Target, a nitrogenase-associated protein from Rhodospirillales: MVEVIFYAKPGCKGNARQLQVLQASGHRVVVRDLLSEPWTAERLHGFFGERKVVDWFNRSAVRIKSGEIVPEHLSAEAAMTLLLDDPALIRRPLMEAAGERRAGWEPEEIARWIGLGSEMSPGKEGCAAAAGNKRSAASP

Starting minibinder, 69 residues: SEEELLRRAFREFEKKFPELGPYSKSMFTVFKAEYRELRRKGLSKEEAIKEALEFLEGYARIVLEKRRQ

Predicted starting complex, target first:
């Protein structure tokens, strides 16, 4: 269980499901509005790390699907400038936890990083059968 | 001003690629980003504009090719 700062788009159903997964995994989640965050190039680079420029972008963005913006052929300078100008282009979610910053929803990587999945012990069955039932939880 | 100089140069690009008019804002953003990077590397304003426009024209052709697909 860690504190996760979760930068997401308000009203995005995908981000809402991801938030629910993090909370069900036992994490304390602080939600920030990705679209109104005062981003700088340095802050965004911290989330992208060694990723290629093309992986900085939300591939579902209208301006990318239309062909207006072609991430594969942008320099890092141009890409960063476009992302700062239009945060809807930024790959979502951005997450900060356990001293690291990461971009995108990659369940296997997140599981290795901070853990994913419910805290569903074998004793949960006993708890569901009766409040205070400890038999299933005490199984060695 | 520097901004006026850049907009004047960008109008030459717009004349060459009228079909990209709807994307003018993103094209100008890309142009300015390339210009600033070239200036940081020590190019003069004239040299940075020339090279930024050459980059932009190459990028524009890729955008047009994507639209045809």
């Amino acid at each position: 269980m860690v504190e996760v700062i979760f930068y997401a788009k308000p009203g995005c159903k995908g981000n809402a499901r991801q938030l629910q997964v993090l909370q069900a995994s036992g994490h304390r989640v602080v939600v920030r509005d990705l679209l109104s965050e005062p981003w700088t190039a340095e802050r965004l680079h911290g989330f992208f790390g060694e990723r290629k420029v093309v992986d900085w972008f939300n591939r579902s963005a209208v301006r990318i699907k239309s062909g207006e913006i072609v991430p594969e052929h942008l320099s890092a300078e141009a890409a960063m400038t476009l992302l700062l100008d239009d945060p809807a282009l930024i790959r979502r979610p951005l997450m900060e936890a356990a001293g690291e910053r990461r971009a995108g929803w990659e369940p296997e990587e997140i599981a290795r990083w901070i853990g994913l999945g419910s805290e569903m012990s074998p004793g949960k069955e006993g708890c569901a059968a009766a409040a205070g039932n400890k038999r299933s939880a005490a199984s060695p | 001003s520097e901004e006026e100089l850049l907009r004047r140069a960008f109008r030459e690009f717009e004349k060459k690629f009228p079909e990209l008019g709807p994307y003018s804002k993103s094209m100008f953003t890309v142009f300015k980003a390339e210009y600033r990077e070239l200036r940081r590397k020590g190019l003069s304003k004239e040299e940075a504009i020339k090279e930024a426009l050459e980059f932009l024209e190459g990028y524009a052709r890729i955008v047009l090719e994507k639209r045809r697909q």

The site has a loop, running from the target's Gly67 to Ser75, and a helix bearing Glu77, Ala78, Thr81, Leu82 and Asp85. The binder lays its second helix mainly along that helix and its third along the loop. Every structure and change in binding here comes from computation, not measurement.

Is the F55V design predicted to bind less well than the starting design? No, it is predicted to bind better. On the binder's third helix, Phe55 only grazes the target's His73 and Ser75, and valine makes no lasting contact. Shedding the ring may ease crowding, though the contacts alone don't explain the gain. This becomes the running best.

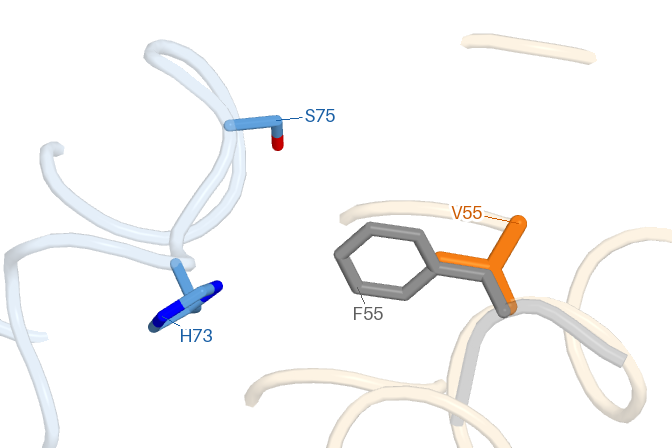
F55V near His73 and Ser75, with the old side chain gray, the new one orange and target residues blue. The close-ups each come from a single predicted structure, whose polar contacts are dashed; the text counts only contacts that most of the models share.

Up, down or flat: where does A33N/Y59H/I62L send predicted binding? Far down, with no reliable placement on the target. Binder Ala33 had nestled against the target's Glu77, Ala78 and Thr81. Binder Tyr59 had hydrogen-bonded to the backbone of Val70 and rested on Val70, His73 and Leu74, while Ile62 also met His73. With three contacts altered together, the blame can't be assigned.

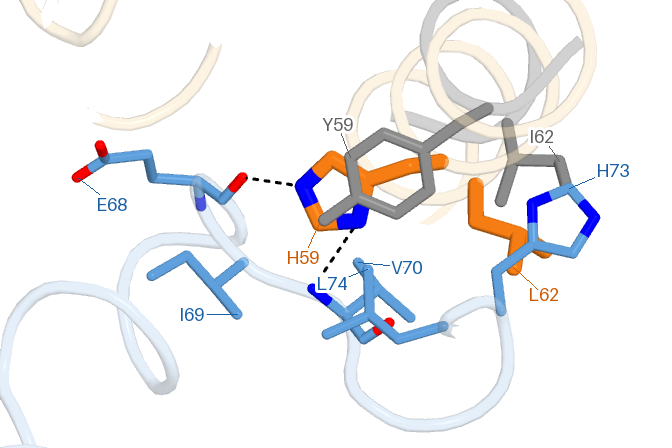
Y59H/I62L beside the target's Glu68, Val70, His73 and Leu74.

Suppose we need to match the running best. Does K25R/A33Q/E37L clear that bar? No, it is predicted to fall far short, and its position is uncertain. On the second helix, Lys25 had brushed the target's Asp85, and Glu37 had pressed against the like-charged Glu77. Removing that repulsion sounds helpful, but glutamine may be too large for Ala33's pocket.

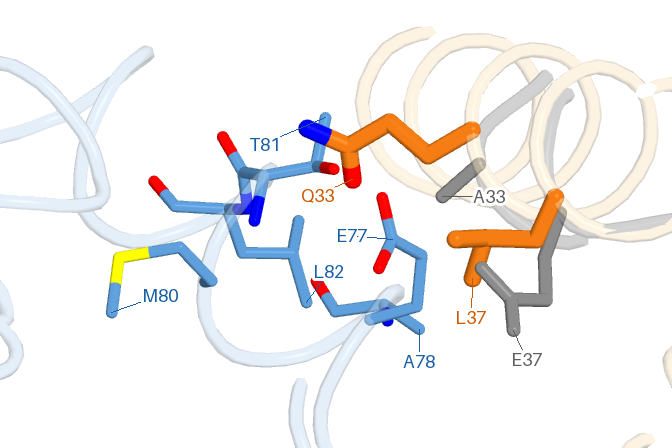
A33Q/E37L laid onto the earlier pose, near the target's Glu77, Ala78 and Thr81.

Would Y59W leave the target held more firmly? No, far less firmly by prediction, with no convincing complex. This single swap implicates binder Tyr59 directly. Tryptophan is bulkier and has no hydroxyl, so it probably cannot reproduce tyrosine's fit and bond at the target's Val70.

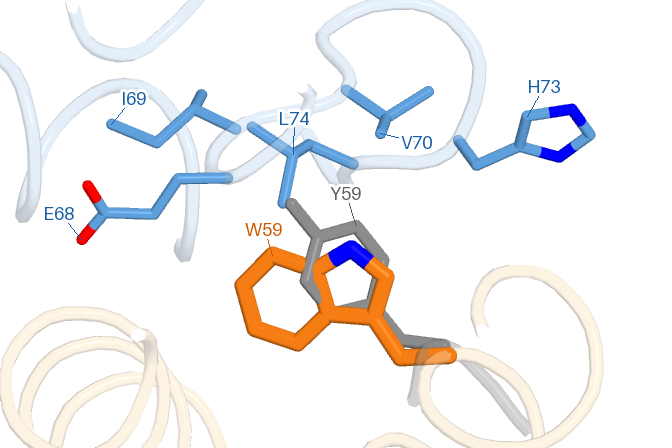
Y59W laid onto the earlier pose, beside the target's Val70, His73 and Leu74.

Does V63A weaken binding? Yes, the predicted loss is large. Val63, on the third helix, lightly touches the target's Gly67, Glu68 and Val70, and alanine no longer reaches Glu68. Elsewhere, binder Val30 leaves Ala78, while binder Arg36 and Lys66 gain salt bridges to Glu77 and Glu72. Valine may help seat the binder in a way those charge pairs cannot replace.

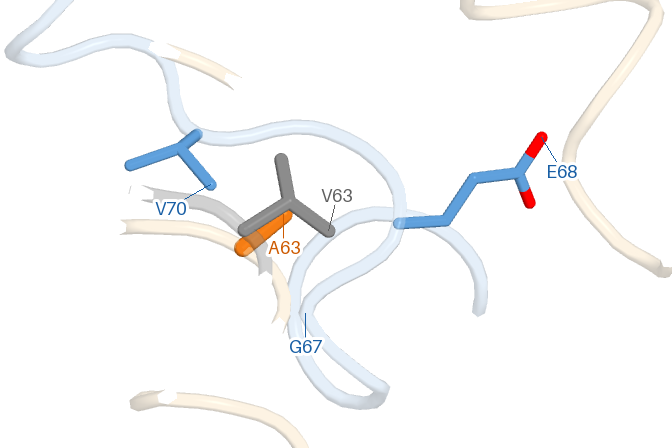
V63A beside the target's Gly67, Glu68 and Val70.

Does the Y23F design bind less well than the running best? No, about as well in the prediction. In this binder loop, either ring lies against the target's Glu68, suggesting that the hydroxyl adds little. The running best keeps Tyr23.

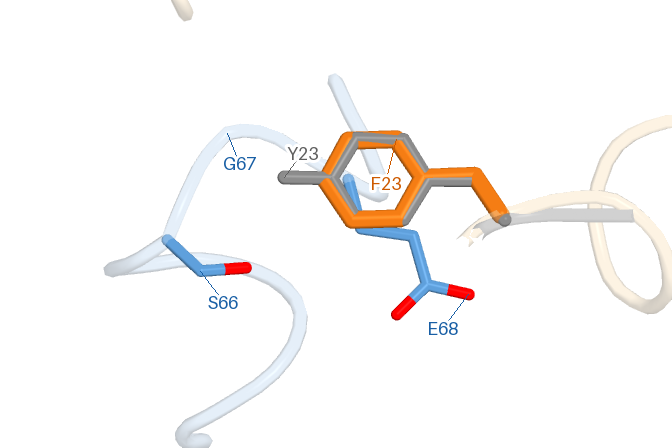
Y23F near the target's Ser66, Gly67 and Glu68.

Which way does Y23H/K25R/R40V/V63I move computed binding: up, down or neither? Steeply down, and no trustworthy pose emerges. Valine cannot keep binder Arg40's salt bridge to the target's Glu77. The other swaps alter contacts with Glu68, Asp85 and the loop around Val70, so that bridge is only one suspect.

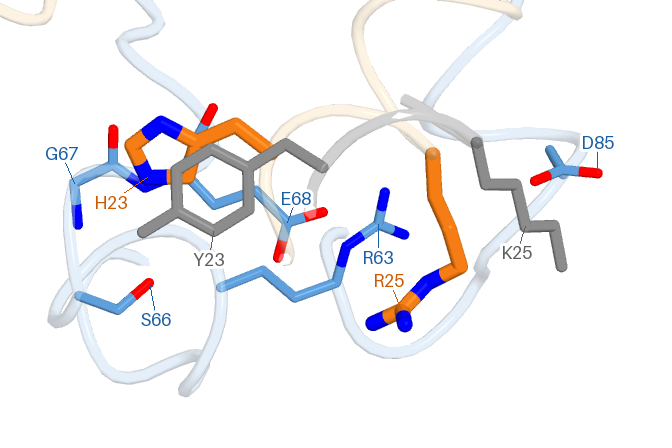
Y23H/K25R with the target's Arg63, Glu68 and Asp85.

Is V30I/R40Y/Y59R/I62M at least as good as the running best? No, it is predicted to be much worse. On the binder, Ile30 trades the target's Ala78 for Leu74 and Leu82, Met62 stays on His73, and Ser26 gains a hydrogen bond to the target's Arg63. Binder Arg59 bonds to the backbones of Val70 and Glu72 but loses tyrosine's packing on Val70 and His73, and Tyr40 gives up Glu77. The added hydrogen bonds apparently don't repay those losses.

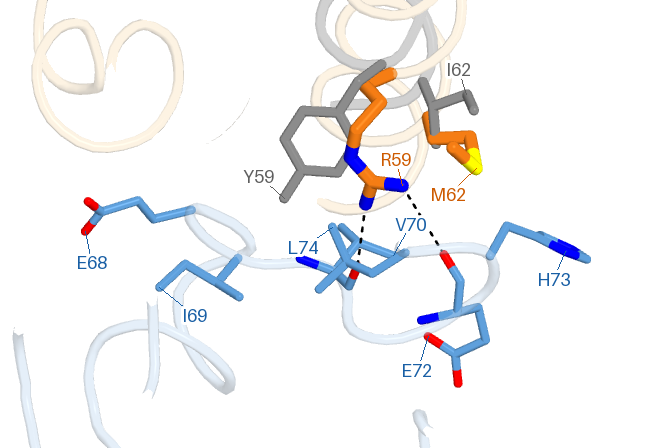
Y59R/I62M along the target's Val70, Glu72, His73 and Leu74.

What about V30T/A33V/E37A: is the grip any firmer? No, the expected grip is far weaker, and the binder finds no dependable position. Threonine puts a polar group where binder Val30 had met the target's Ala78, and valine adds bulk at Ala33. Either could outweigh removing Glu37's charge from beside the target's Glu77.

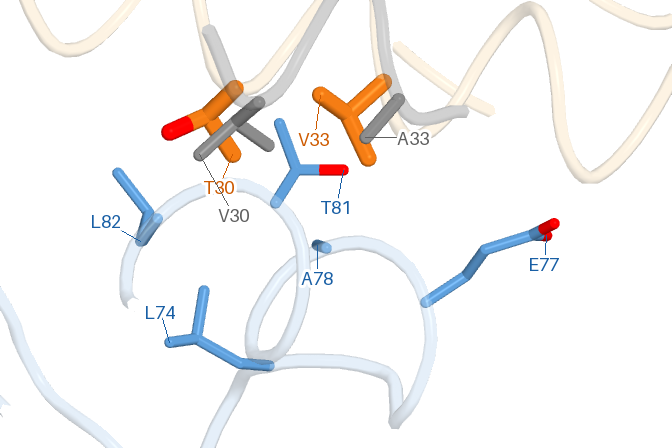
V30T/A33V facing the target's Leu74, Glu77, Ala78, Thr81 and Leu82.

Does Y59F/I62K/K66S weaken predicted binding? Yes, severely, leaving the arrangement in doubt. All three swaps lie on the binder's third helix. They remove the hydroxyl near the target's Val70 backbone, bring a charge beside His73, and shorten a side chain that had leaned on Val70.

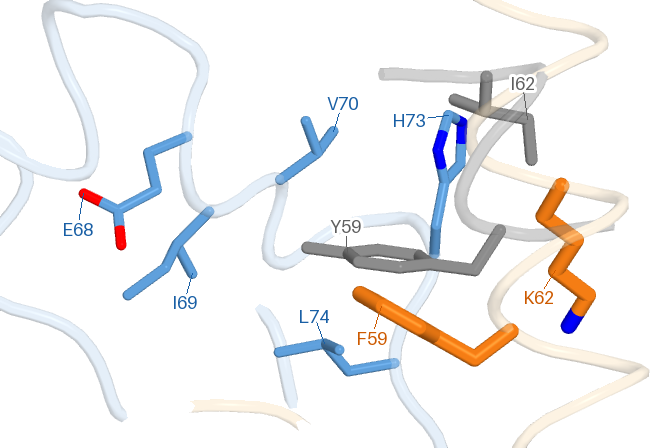
Y59F/I62K beside the target's Val70, His73 and Leu74.

Does the A33G/E37R/R67L design bind less well than the running best? No, predicted binding improves. Binder Gly33 only skims the target's Glu77, Ala78 and Thr81. Arg37 lies against Glu77 without the former repulsion, though it forms no salt bridge, and Leu67 reaches the target's Gly67, where arginine had no stable contact. Binder Val30 moves from Ala78 to Leu74 and Leu82, and Arg36 settles on Glu77. Less bulk and a friendlier charge may improve the fit, but no swap is isolated. All three join the running best.

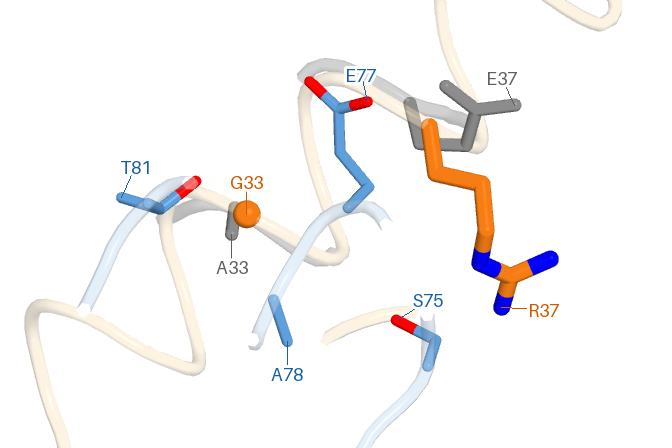
A33G/E37R facing the target's Ser75, Glu77, Ala78 and Thr81.

Up, down or flat for K25H/L38A/R40K/I62F? Up, in the prediction. Binder Lys25, by now salt-bridged to the target's Asp85, gives way to a histidine that hydrogen-bonds to it and lies against it. Lys40 keeps the Glu77 bridge and adds packing, while position 38 stays clear of the target. Phe62 rests on His73, possibly a favorable meeting of rings, but drops Ile62's contact with Val70. Binder Thr29 and Arg37 also reach Asp85 and Ser75. The four swaps share the credit and enter the running best.

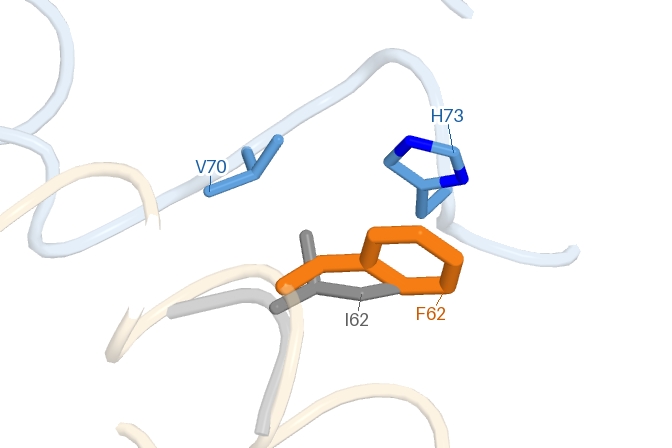
I62F beside the target's Val70 and His73.

Can Y59F on its own match the running best? No, it falls far short in the prediction, without a credible pose. Only binder Tyr59's hydroxyl is gone, which strongly suggests that its hydrogen bond to the target's Val70 backbone anchors the interface. The same deletion at Tyr23 made little difference, so a hydroxyl's worth seems to depend on its partner.

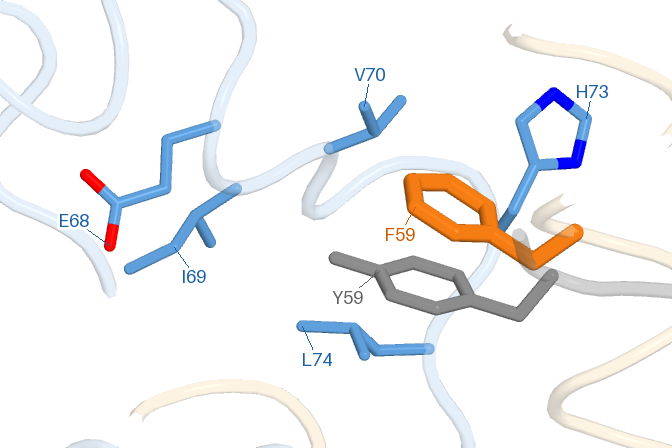
Y59F laid onto the earlier pose, near the target's Val70, His73 and Leu74.

Might K40L/F62A/V63I/L67I hold the target more firmly? No, the computed hold is much looser. Binder Leu40 loses the salt bridge to the target's Glu77, and Ala62 offers His73 only a methyl group. Ile63 merely grazes Glu68 and Val70, where valine now sits snugly, while Ile67 still meets Gly67. Several of these losses probably add up.

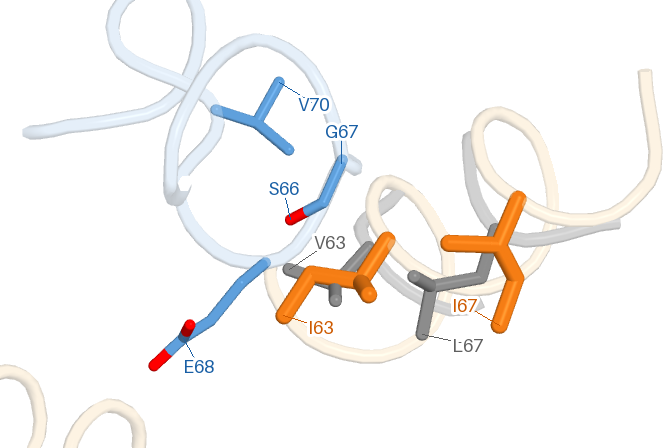
V63I/L67I along the target's Ser66, Gly67, Glu68 and Val70.

Does R36K weaken binding? No, predicted binding looks about the same. On the second helix, lysine keeps arginine's positive charge and contact with the target's Glu77 but loses a hydrogen bond to Thr81, which therefore seems dispensable. Arg36 stays.

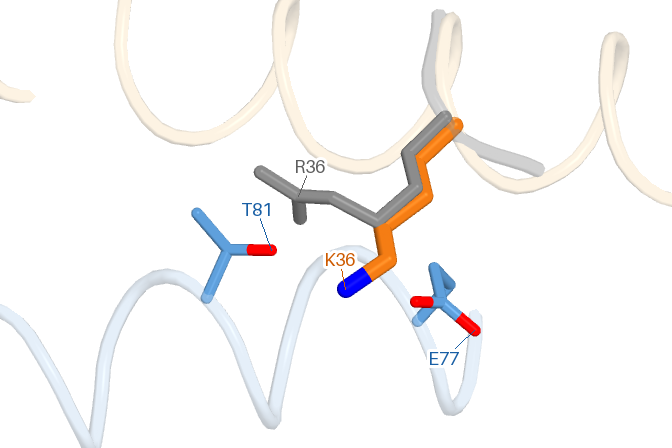
R36K beside the target's Glu77 and Thr81.

Does the E34F/R36I/R37K/L67R design bind less well than the running best? Yes, far less well by prediction, with its placement unresolved. Binder Glu34 had hydrogen-bonded to the target's Ser75 and touched Ala78, and phenylalanine cannot make that bond. Ile36 removes a positive charge near Glu77, Lys37 alters the contact with Ser75 and Glu77, and Arg67 undoes the leucine on Gly67. Their separate costs are unknown.

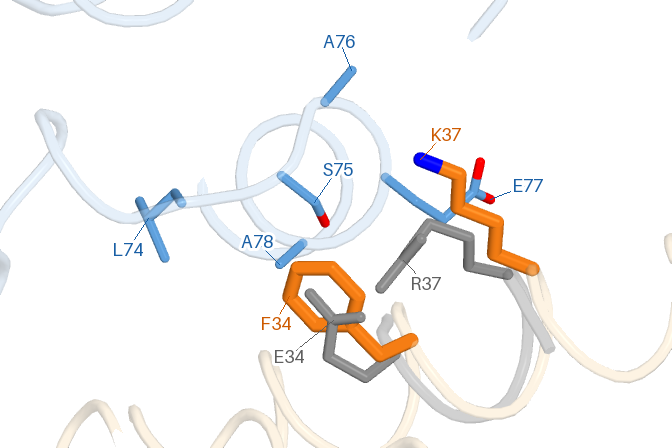
E34F/R37K laid onto the earlier pose, facing the target's Ser75, Glu77 and Ala78.

The best design overall carries K25H/A33G/E37R/L38A/R40K/F55V/I62F/R67L. It is predicted to bind far better than the start, with a confidently modelled interface.

Its sequence: SEEELLRRAFREFEKKFPELGPYSHSMFTVFKGEYRRARKKGLSKEEAIKEALEVLEGYARFVLEKLRQ

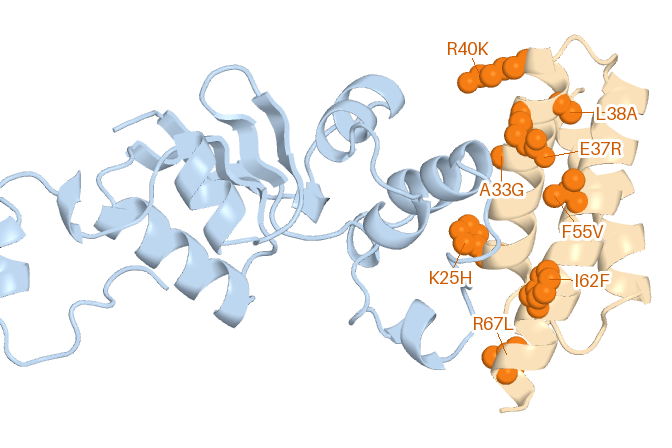
The final complex, with the target pale blue, the binder pale orange and side chains that differ from the start as orange spheres.

What does this target want from a binder? Along its loop, the predictions most clearly favor binder Tyr59, with a ring on Val70, His73 and Leu74 and a hydroxyl for the Val70 backbone. They also favor valine at 63 and a side chain smaller than phenylalanine at 55. Phe62 and Leu67 extend this nonpolar face, though both arrived with other swaps. Either tyrosine or phenylalanine serves at 23.

Along the target's helix, where the evidence comes mostly from combined swaps, the predictions favor a tiny residue at binder position 33, valine at 30 for Leu74 and Leu82, and positive side chains at 36, 37 and 40 around Glu77. Glu34 and His25 supply hydrogen bonds to the target's Ser75 and Asp85. The predictions argue against replacing Tyr59, resizing Val63, enlarging position 33 or giving up the positive charge at 40.